# Designing a minibinder against Wolbachia RNA pyrophosphohydrolase

The target was RNA pyrophosphohydrolase from Wolbachia sp. subsp. Brugia malayi.

Target sequence: MVEQKDKYRPCVGIMLFNKQGHVFIGKRFDSDSYWQMPQGGIDDGEKLEQAALRELLEEVGTDKAKIIAKNKDWIYYNLPEEVIPTCWNGRYSGQKQRWFLMKFYGEGKDININYTDHPEFKEWRWQSVDNLVAGAIPFKKEVYKTVIEEFSSQIKVSIIK

Starting binder sequence: MKTYEEETKDILKFLAKALRLLKEKGNTKEVKEEIRKNFEEFVKGNPNFDVKNFKDNLFFVTELEKDDYKIQKSLYQVVSNLLKEYMQ

Backbone model:
Amino acid sequence: MVEQKDKYRPCVGIMLFNKQGHVFIGKRFDSDSYWQMPQGGIDDGEKLEQAALRELLEEVGTDKAKIIAKNKDWIYYNLPEEVIPTCWNGRYSGQKQRWFLMKFYGEGKDININYTDHPEFKEWRWQSVDNLVAGAIPFKKEVYKTVIEEFSSQIKVSIIK
Amino acid sequence: MKTYEEETKDILKFLAKALRLLKEKGNTKEVKEEIRKNFEEFVKGNPNFDVKNFKDNLFFVTELEKDDYKIQKSLYQVVSNLLKEYMQ
């Protein structure tokens, strides 16, 4: 597959799991019902791992996690044409995502979704892997299925150890 | 009668225009009135639009602008207030 580098905004996503194999999800202030895993853009000059650790700190408010895995390939997502001229100042026609599997080794008190002045989430919880897709907004469900399929065995191996 | 796909395109056109106005002119009383007029035109063209579809697309657009906190918040607040008034 030919990569379309200049057309896609680069982003990272984080699948943060705890000792029970449950995954961190948050609810944005502009959501009534949907939950999501942490995600954000990659800054100019920032390496993938740097971006993932920065987003973890900004959105989840913790540094008590270890990177276990990174998915192999970019996951692409095209914008509807109606929003392309306006969103991201018309610079991108879609988004591309690289995902990190991270193991949380802290306690619940180490999570602080109000870490920054502009929190991403108003509420958070640990959720079973089996229920991640059901709680996600429709446009994120396929990306979540892909990420779960890639990381599920690594979660199982990690919590056994 | 519009299909769900045609309705979705109209929703996204409205949201993109609202976002452009907020980015270019700010969250002023004049801008809010222009967005209201555009919303009323959207409603005239889509008198039985699916409110859940509208909210999902609003969430989608505000997600795209999450790194610009002021714009994200302005768009959400302005459009959500219009929708609440319509639903009353």

All structures and binding effects below were computed, so they are plausible estimates rather than measurements.

## Helix 3 and the surface around target R28

The first variant combined M1→G, at a terminus with no steady target contact, and F59→K in helix 3. The binder's F59 lay against target R28, D30, S31, I137 and F139. The variant scored about level with the starting design, which remained the current lead. The lysine gave up target R28 and F139 but reached Y34, suggesting that an aromatic ring was not essential here.

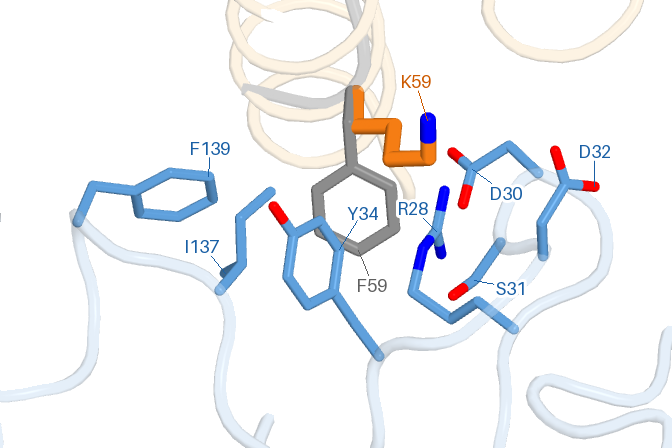
F59→K near target R28, D30, Y34 and I137, with the old side chain gray, the new one orange and target residues blue. In every panel, a dashed line is a polar contact in that particular model; the description keeps to bonds found in a majority of the models.

Next came F60→L and E63→K, both in helix 3. F60 touched target Y77, P80 and F139, while E63 formed salt bridges with target R28 and K140. The pair was predicted to bind far more weakly and was dropped. Leucine kept the phenylalanine's partners, but lysine brought a positive charge close to two others, making repulsion the likelier cause.

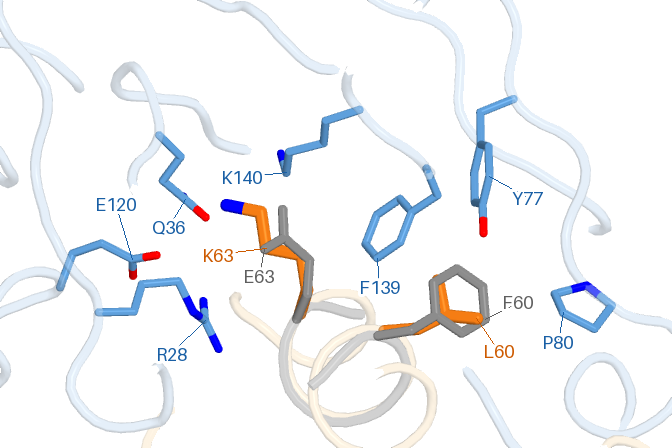
F60→L and E63→K among target R28, Y77, P80, F139 and K140.

D56→W and L64→Y enlarged two other helix 3 residues. D56 hydrogen-bonded to target Y34 and touched I137, and L64 nestled against target L79, C87 and W88. This variant scored far below the current lead. It could not be placed reliably on the target, so contacts offered no explanation, although one or both larger rings may have failed to fit.

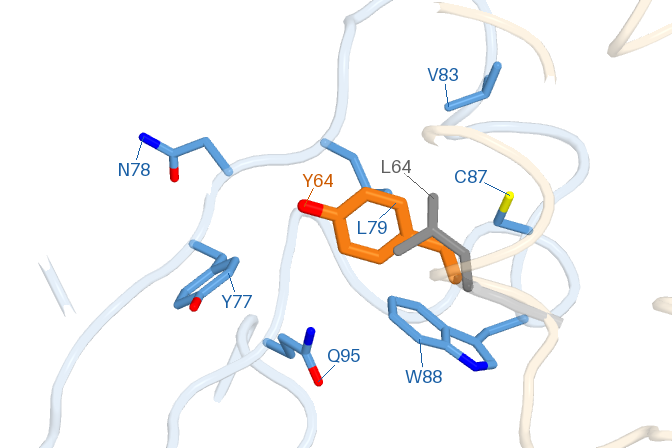
L64→Y beside target L79, V83, C87 and W88.

E63→Y replaced the glutamate bridging target R28 and K140, while Y76→H changed a helix 4 residue resting on target D30. Together they were expected to reduce affinity, and neither was kept. Y63 hydrogen-bonded to target Q39 and K140 but could not form salt bridges, and H76 only grazed target D30. Either loss could have mattered.

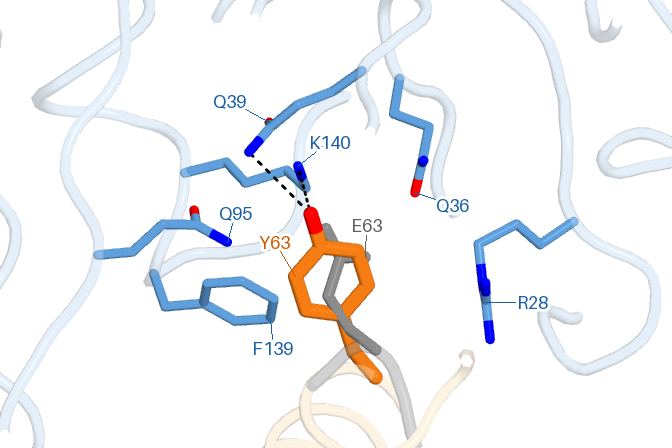
E63→Y with target R28, Q39, F139 and K140.

## The flanking contacts of helices 1, 3 and 4

E65→M, at the end of helix 3, was paired with K73→R in helix 4. E65 hydrogen-bonded to the backbone of target W88, whereas K73 had no steady partner. The variant was predicted to bind more tightly and became the current lead, carrying both mutations forward. M65 merely brushed target C87, but R73 lay against target F29 and hydrogen-bonded to the backbone of P119. The binder's K66 also gained a salt bridge to target E55. Arginine's flat, hydrogen-donating tip suits a site offering a ring and a carbonyl, though neither mutation was tested alone.

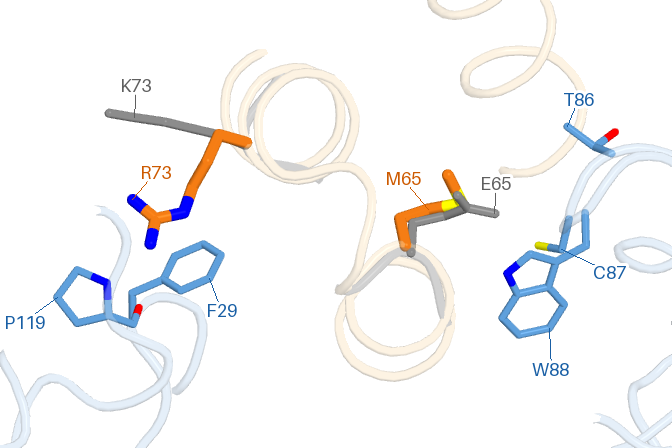
E65→M and K73→R with target F29, C87, W88 and P119.

L12→R altered a helix 1 leucine touching target P80 and E82, and K52→Y altered a helix 3 lysine hydrogen-bonded to target Y34. The result was expected to be a weaker binder and was set aside. R12 retained both neighbors, while Y52 made no steady contact. The cost may have come from the missing hydrogen bond or from placing a charge against proline.

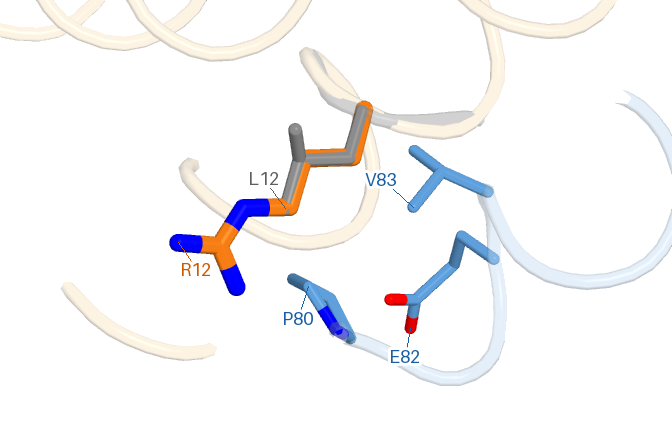
L12→R facing target P80, E82 and V83.

The following variant carried T62→E and R73→Y. In helix 3, T62 hydrogen-bonded to target R28 and D30, while R73 engaged target F29 and P119. Predicted affinity was essentially unchanged, and the current lead stayed. E62 gained a salt bridge to target R28 but approached the negative D30, effects that may have cancelled. Y73 kept only target F29, suggesting that the backbone bond to P119 was dispensable.

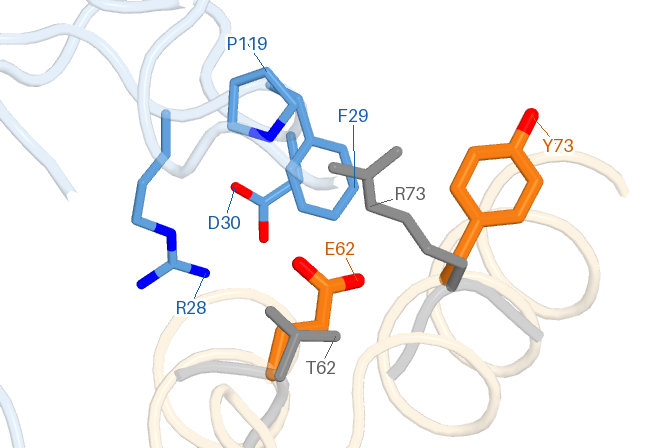
T62→E and R73→Y near target R28, F29, D30 and P119.

L19→E changed a helix 1 residue resting on target T86, and K55→R changed a helix 3 residue salt-bridged to target D32. This variant scored below the current lead. E19 still touched target T86, but R55 had no steady partner. Keeping the charge had not preserved the salt bridge, and that loss or the removal of a hydrophobic side chain probably accounted for the decline.

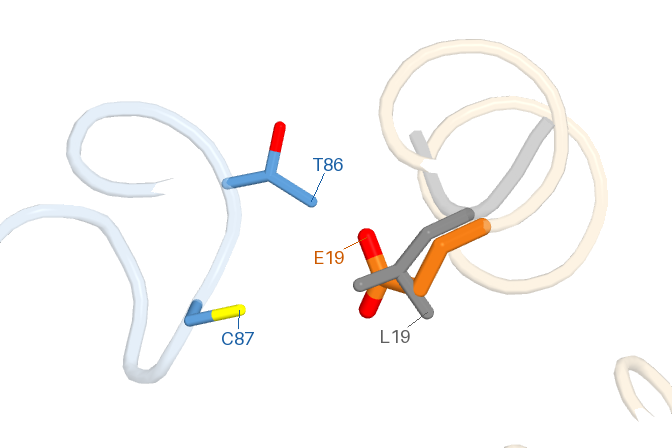
L19→E beside target T86 and C87.

K13→Y and D56→N were then tried together. K13, in helix 1, lay along target E82, and D56 met target Y34 and I137. The variant was predicted to bind about as tightly as the current lead and was not adopted. Y13 scarcely reached target E82, while N56 preserved the hydrogen bond and both contacts. Size and hydrogen bonding therefore seemed more important than charge at position 56.

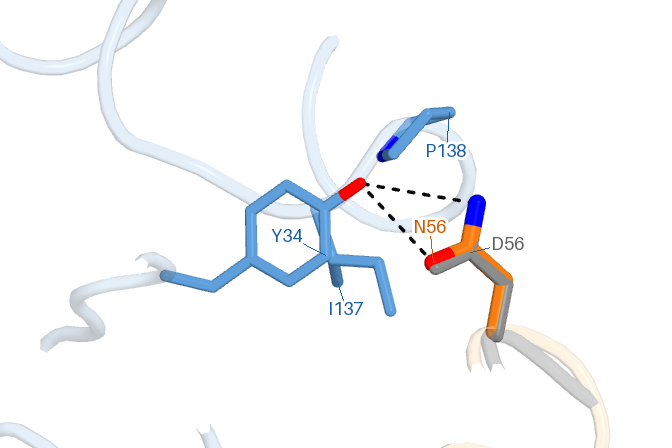
D56→N with target Y34, I137 and P138.

## The target's F29–S31 loop and nearby charges

F59→Q replaced the ring lying against target R28, D30, S31, I137 and F139, and L75→F changed a helix 4 residue with no steady target contact. The combination was expected to enhance affinity, and both mutations entered the current lead. Q59 kept target D30, S31 and I137, while F75 still made no steady contact. The binder's E63 lost its salt bridge to target R28 and gained a hydrogen bond to Q36, and binder T62 traded its hydrogen bonds for contact with target F29. These shifts did not readily explain the gain. Glutamine may have suited the polar loop, or F75 may have improved packing within the binder.

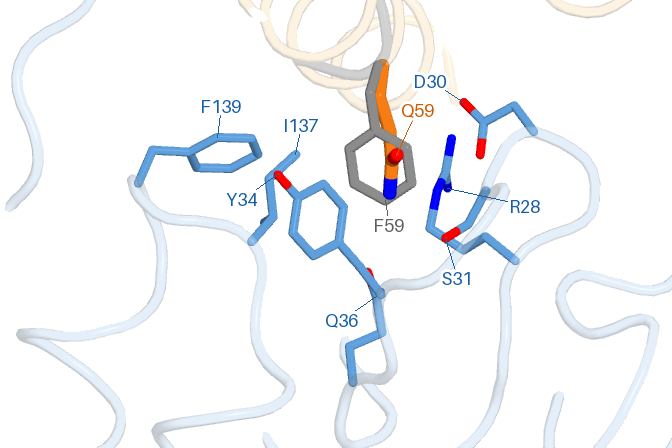
F59→Q among target R28, D30, S31, I137 and F139.

D67→W, in the loop between helices 3 and 4, accompanied Y76→K. D67 formed a salt bridge with target R9, and Y76 covered target F29 and D30. The variant was expected to be a much weaker binder and was discarded. W67 touched target R9 and W88 without pairing charges, and K76 offered only a hydrogen bond to the backbone of target D30. Binder T62 and Q72 also lost target F29. Both the broken salt bridge and the reduced packing were plausible causes.

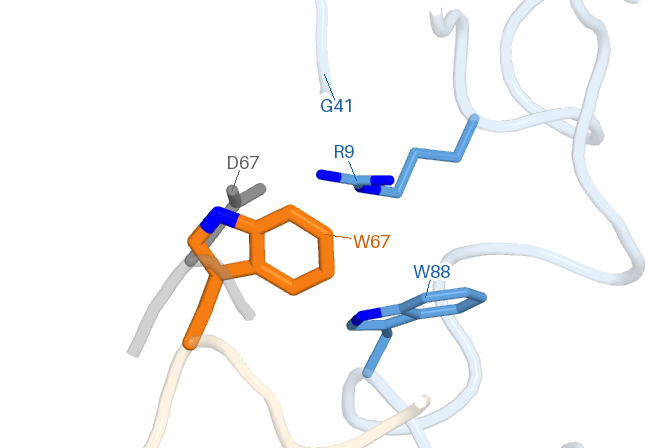
D67→W near target R9, G41 and W88.

T62→S and Q72→S shortened two residues, in helices 3 and 4, that touched target F29. The predicted effect on binding was negligible, so the current lead was retained. S62 hydrogen-bonded to target D30, and S72 made only glancing contact with target R28 and F29. Either the original contacts contributed little or the new bond compensated for them.

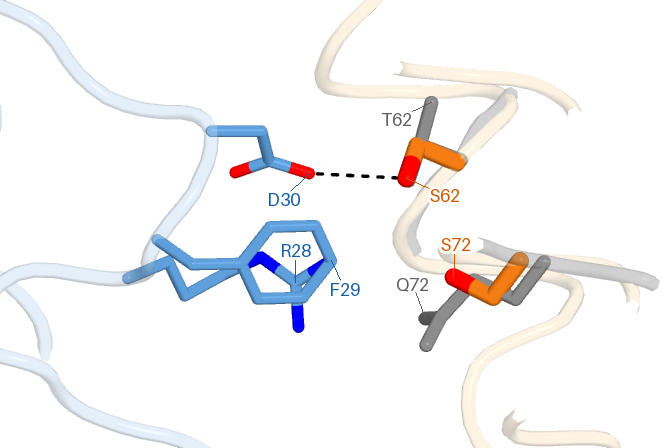
T62→S and Q72→S beside target R28, F29 and D30.

Another variant joined E63→V with M65→Q. By then E63 touched target R28, hydrogen-bonded to Q36 and formed a salt bridge with K140, while M65 skimmed target C87. Weaker binding was predicted, and the pair was dropped. V63 kept only target R28, Q65 lightly touched target T86 and C87, and binder L64 lost contact with target W88. Every replacement of E63 had removed the salt bridge to target K140 and scored lower, which pointed to a need for the acid, although each came with a second mutation.

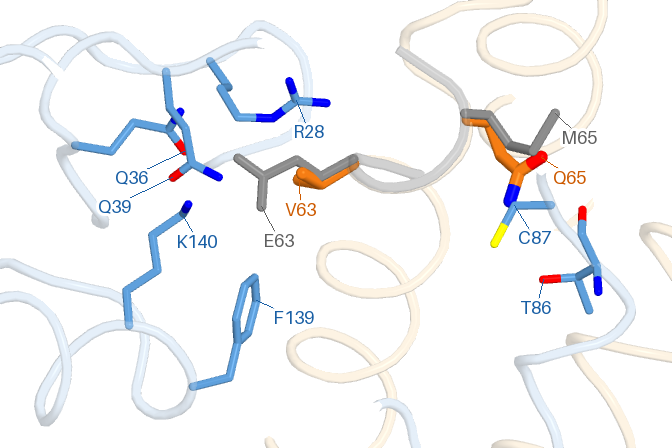
E63→V and M65→Q with target R28, Q36, T86, C87 and K140.

K9→R changed a helix 1 residue touching target E82, and R73→L replaced the arginine engaging target F29 and P119. The variant scored on a par with the current lead and did not replace it. The binder's new R9 still met target E82, whereas L73 had no steady contact. R73 again appeared dispensable, a reason not to credit it alone for the earlier gain.

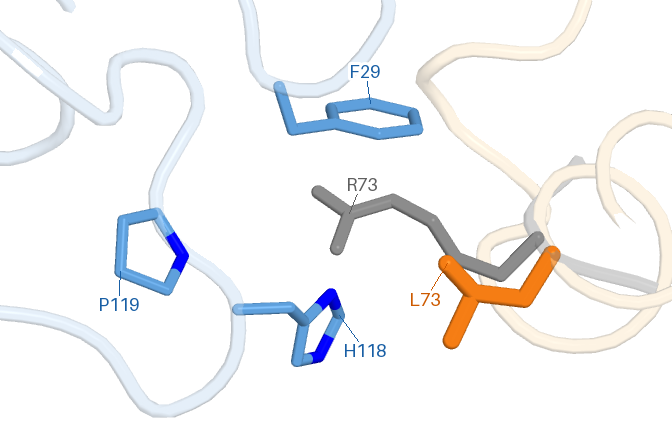
R73→L near target F29, H118 and P119.

## The patch around target Y34 and I137

Q59→N shortened the side chain touching target D30, S31 and I137, while T62→I altered a neighbor of target F29. The mutations were expected to reduce affinity and were not kept. N59 hydrogen-bonded to target R28 and D30 and kept I137, and I62 lay against target F29 and D30. Binder E63 regained its salt bridge to target R28 but lost Q36, and binder D56 lost target I137. Added hydrogen bonds were evidently not enough, and the contacts singled out no cause.

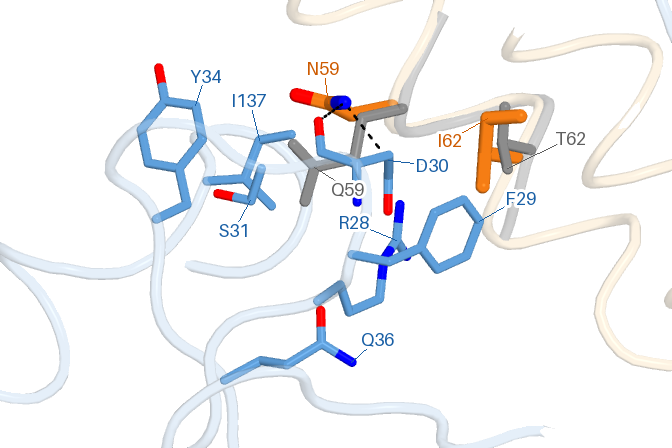
Q59→N and T62→I among target R28, F29, D30, S31 and I137.

A16→N was combined with Q59→R. A16, in helix 1, lay just within reach of target E82, V83 and T86, and Q59 met target D30, S31 and I137. The variant scored far below the current lead. N16 hydrogen-bonded to target T86 and the backbone of E82, while R59 added target Y34, so the contacts did not explain the fall. Lysine at position 59 had been tolerated with the same partners, arguing against charge alone. Arginine's bulk or the burial of a polar group at position 16 may have been costly.

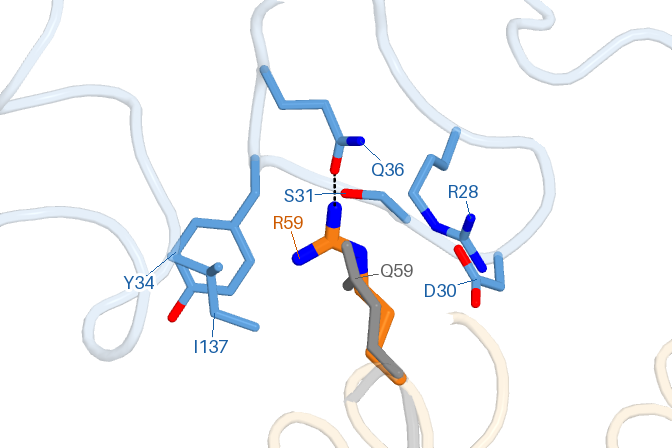
Q59→R with target D30, S31, Y34 and I137.

K13→R changed the lysine alongside target E82, and D56→F replaced the aspartate that hydrogen-bonded to target Y34 and touched I137. This variant was predicted to bind more weakly and was set aside. R13 gained a salt bridge to target E82, and F56 reached target I137, P138 and F139. However, binder positions 52 and 56 both lost their hydrogen bonds to target Y34, which probably outweighed the added contacts.

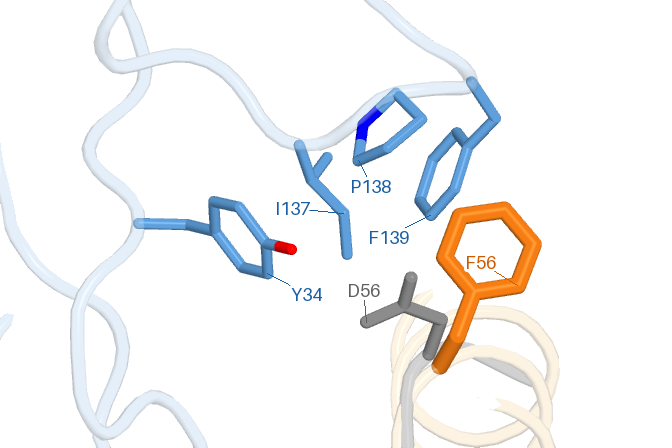
D56→F beside target Y34, I137, P138 and F139.

## The whole interface

The best design carried F59→Q, E65→M, K73→R and L75→F. It scored far above the starting design, and its interface was modelled with confidence.

Final binder sequence: MKTYEEETKDILKFLAKALRLLKEKGNTKEVKEEIRKNFEEFVKGNPNFDVKNFKDNLQFVTELMKDDYKIQRSFYQVVSNLLKEYMQ

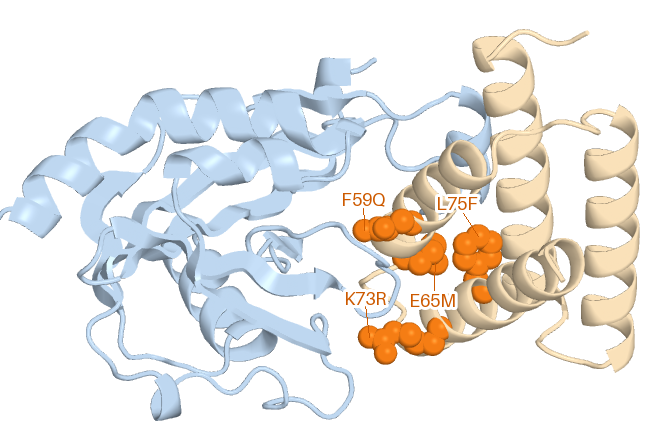
The final complex, with the target pale blue, the binder pale orange and side chains that differ from the start as orange spheres.

The predictions favored an interface carried by helix 3 and the following loop, though paired mutations made each preference an inference. The most consistent was for glutamate at binder position 63, facing target K140 and R28. Also favored were a small hydrogen-bonding residue, aspartate or asparagine, at 56 beside target Y34, glutamine at 59 against target D30, S31 and I137, and aspartate at 67 opposite target R9.

Around these, the best design kept hydrophobic F60 against target P80 and F139, L64 against target L79, C87 and W88, and aromatic Y76 over target F29 and D30. Binder lysines 52, 55 and 66 met target Y34, D32 and the E55/E59 pair, respectively. Binder positions 9, 13, 62, 72 and 73 each tolerated at least one substitution.

The predictions disfavored variants that removed the acid at 63 or 67, put large rings at 56 or 64, or replaced leucine 12 or 19 with a charged residue. Asparagine or arginine at 59 also appeared only in lower-scoring variants. In general, they favored matching the target's local charge and available space over simply adding contacts.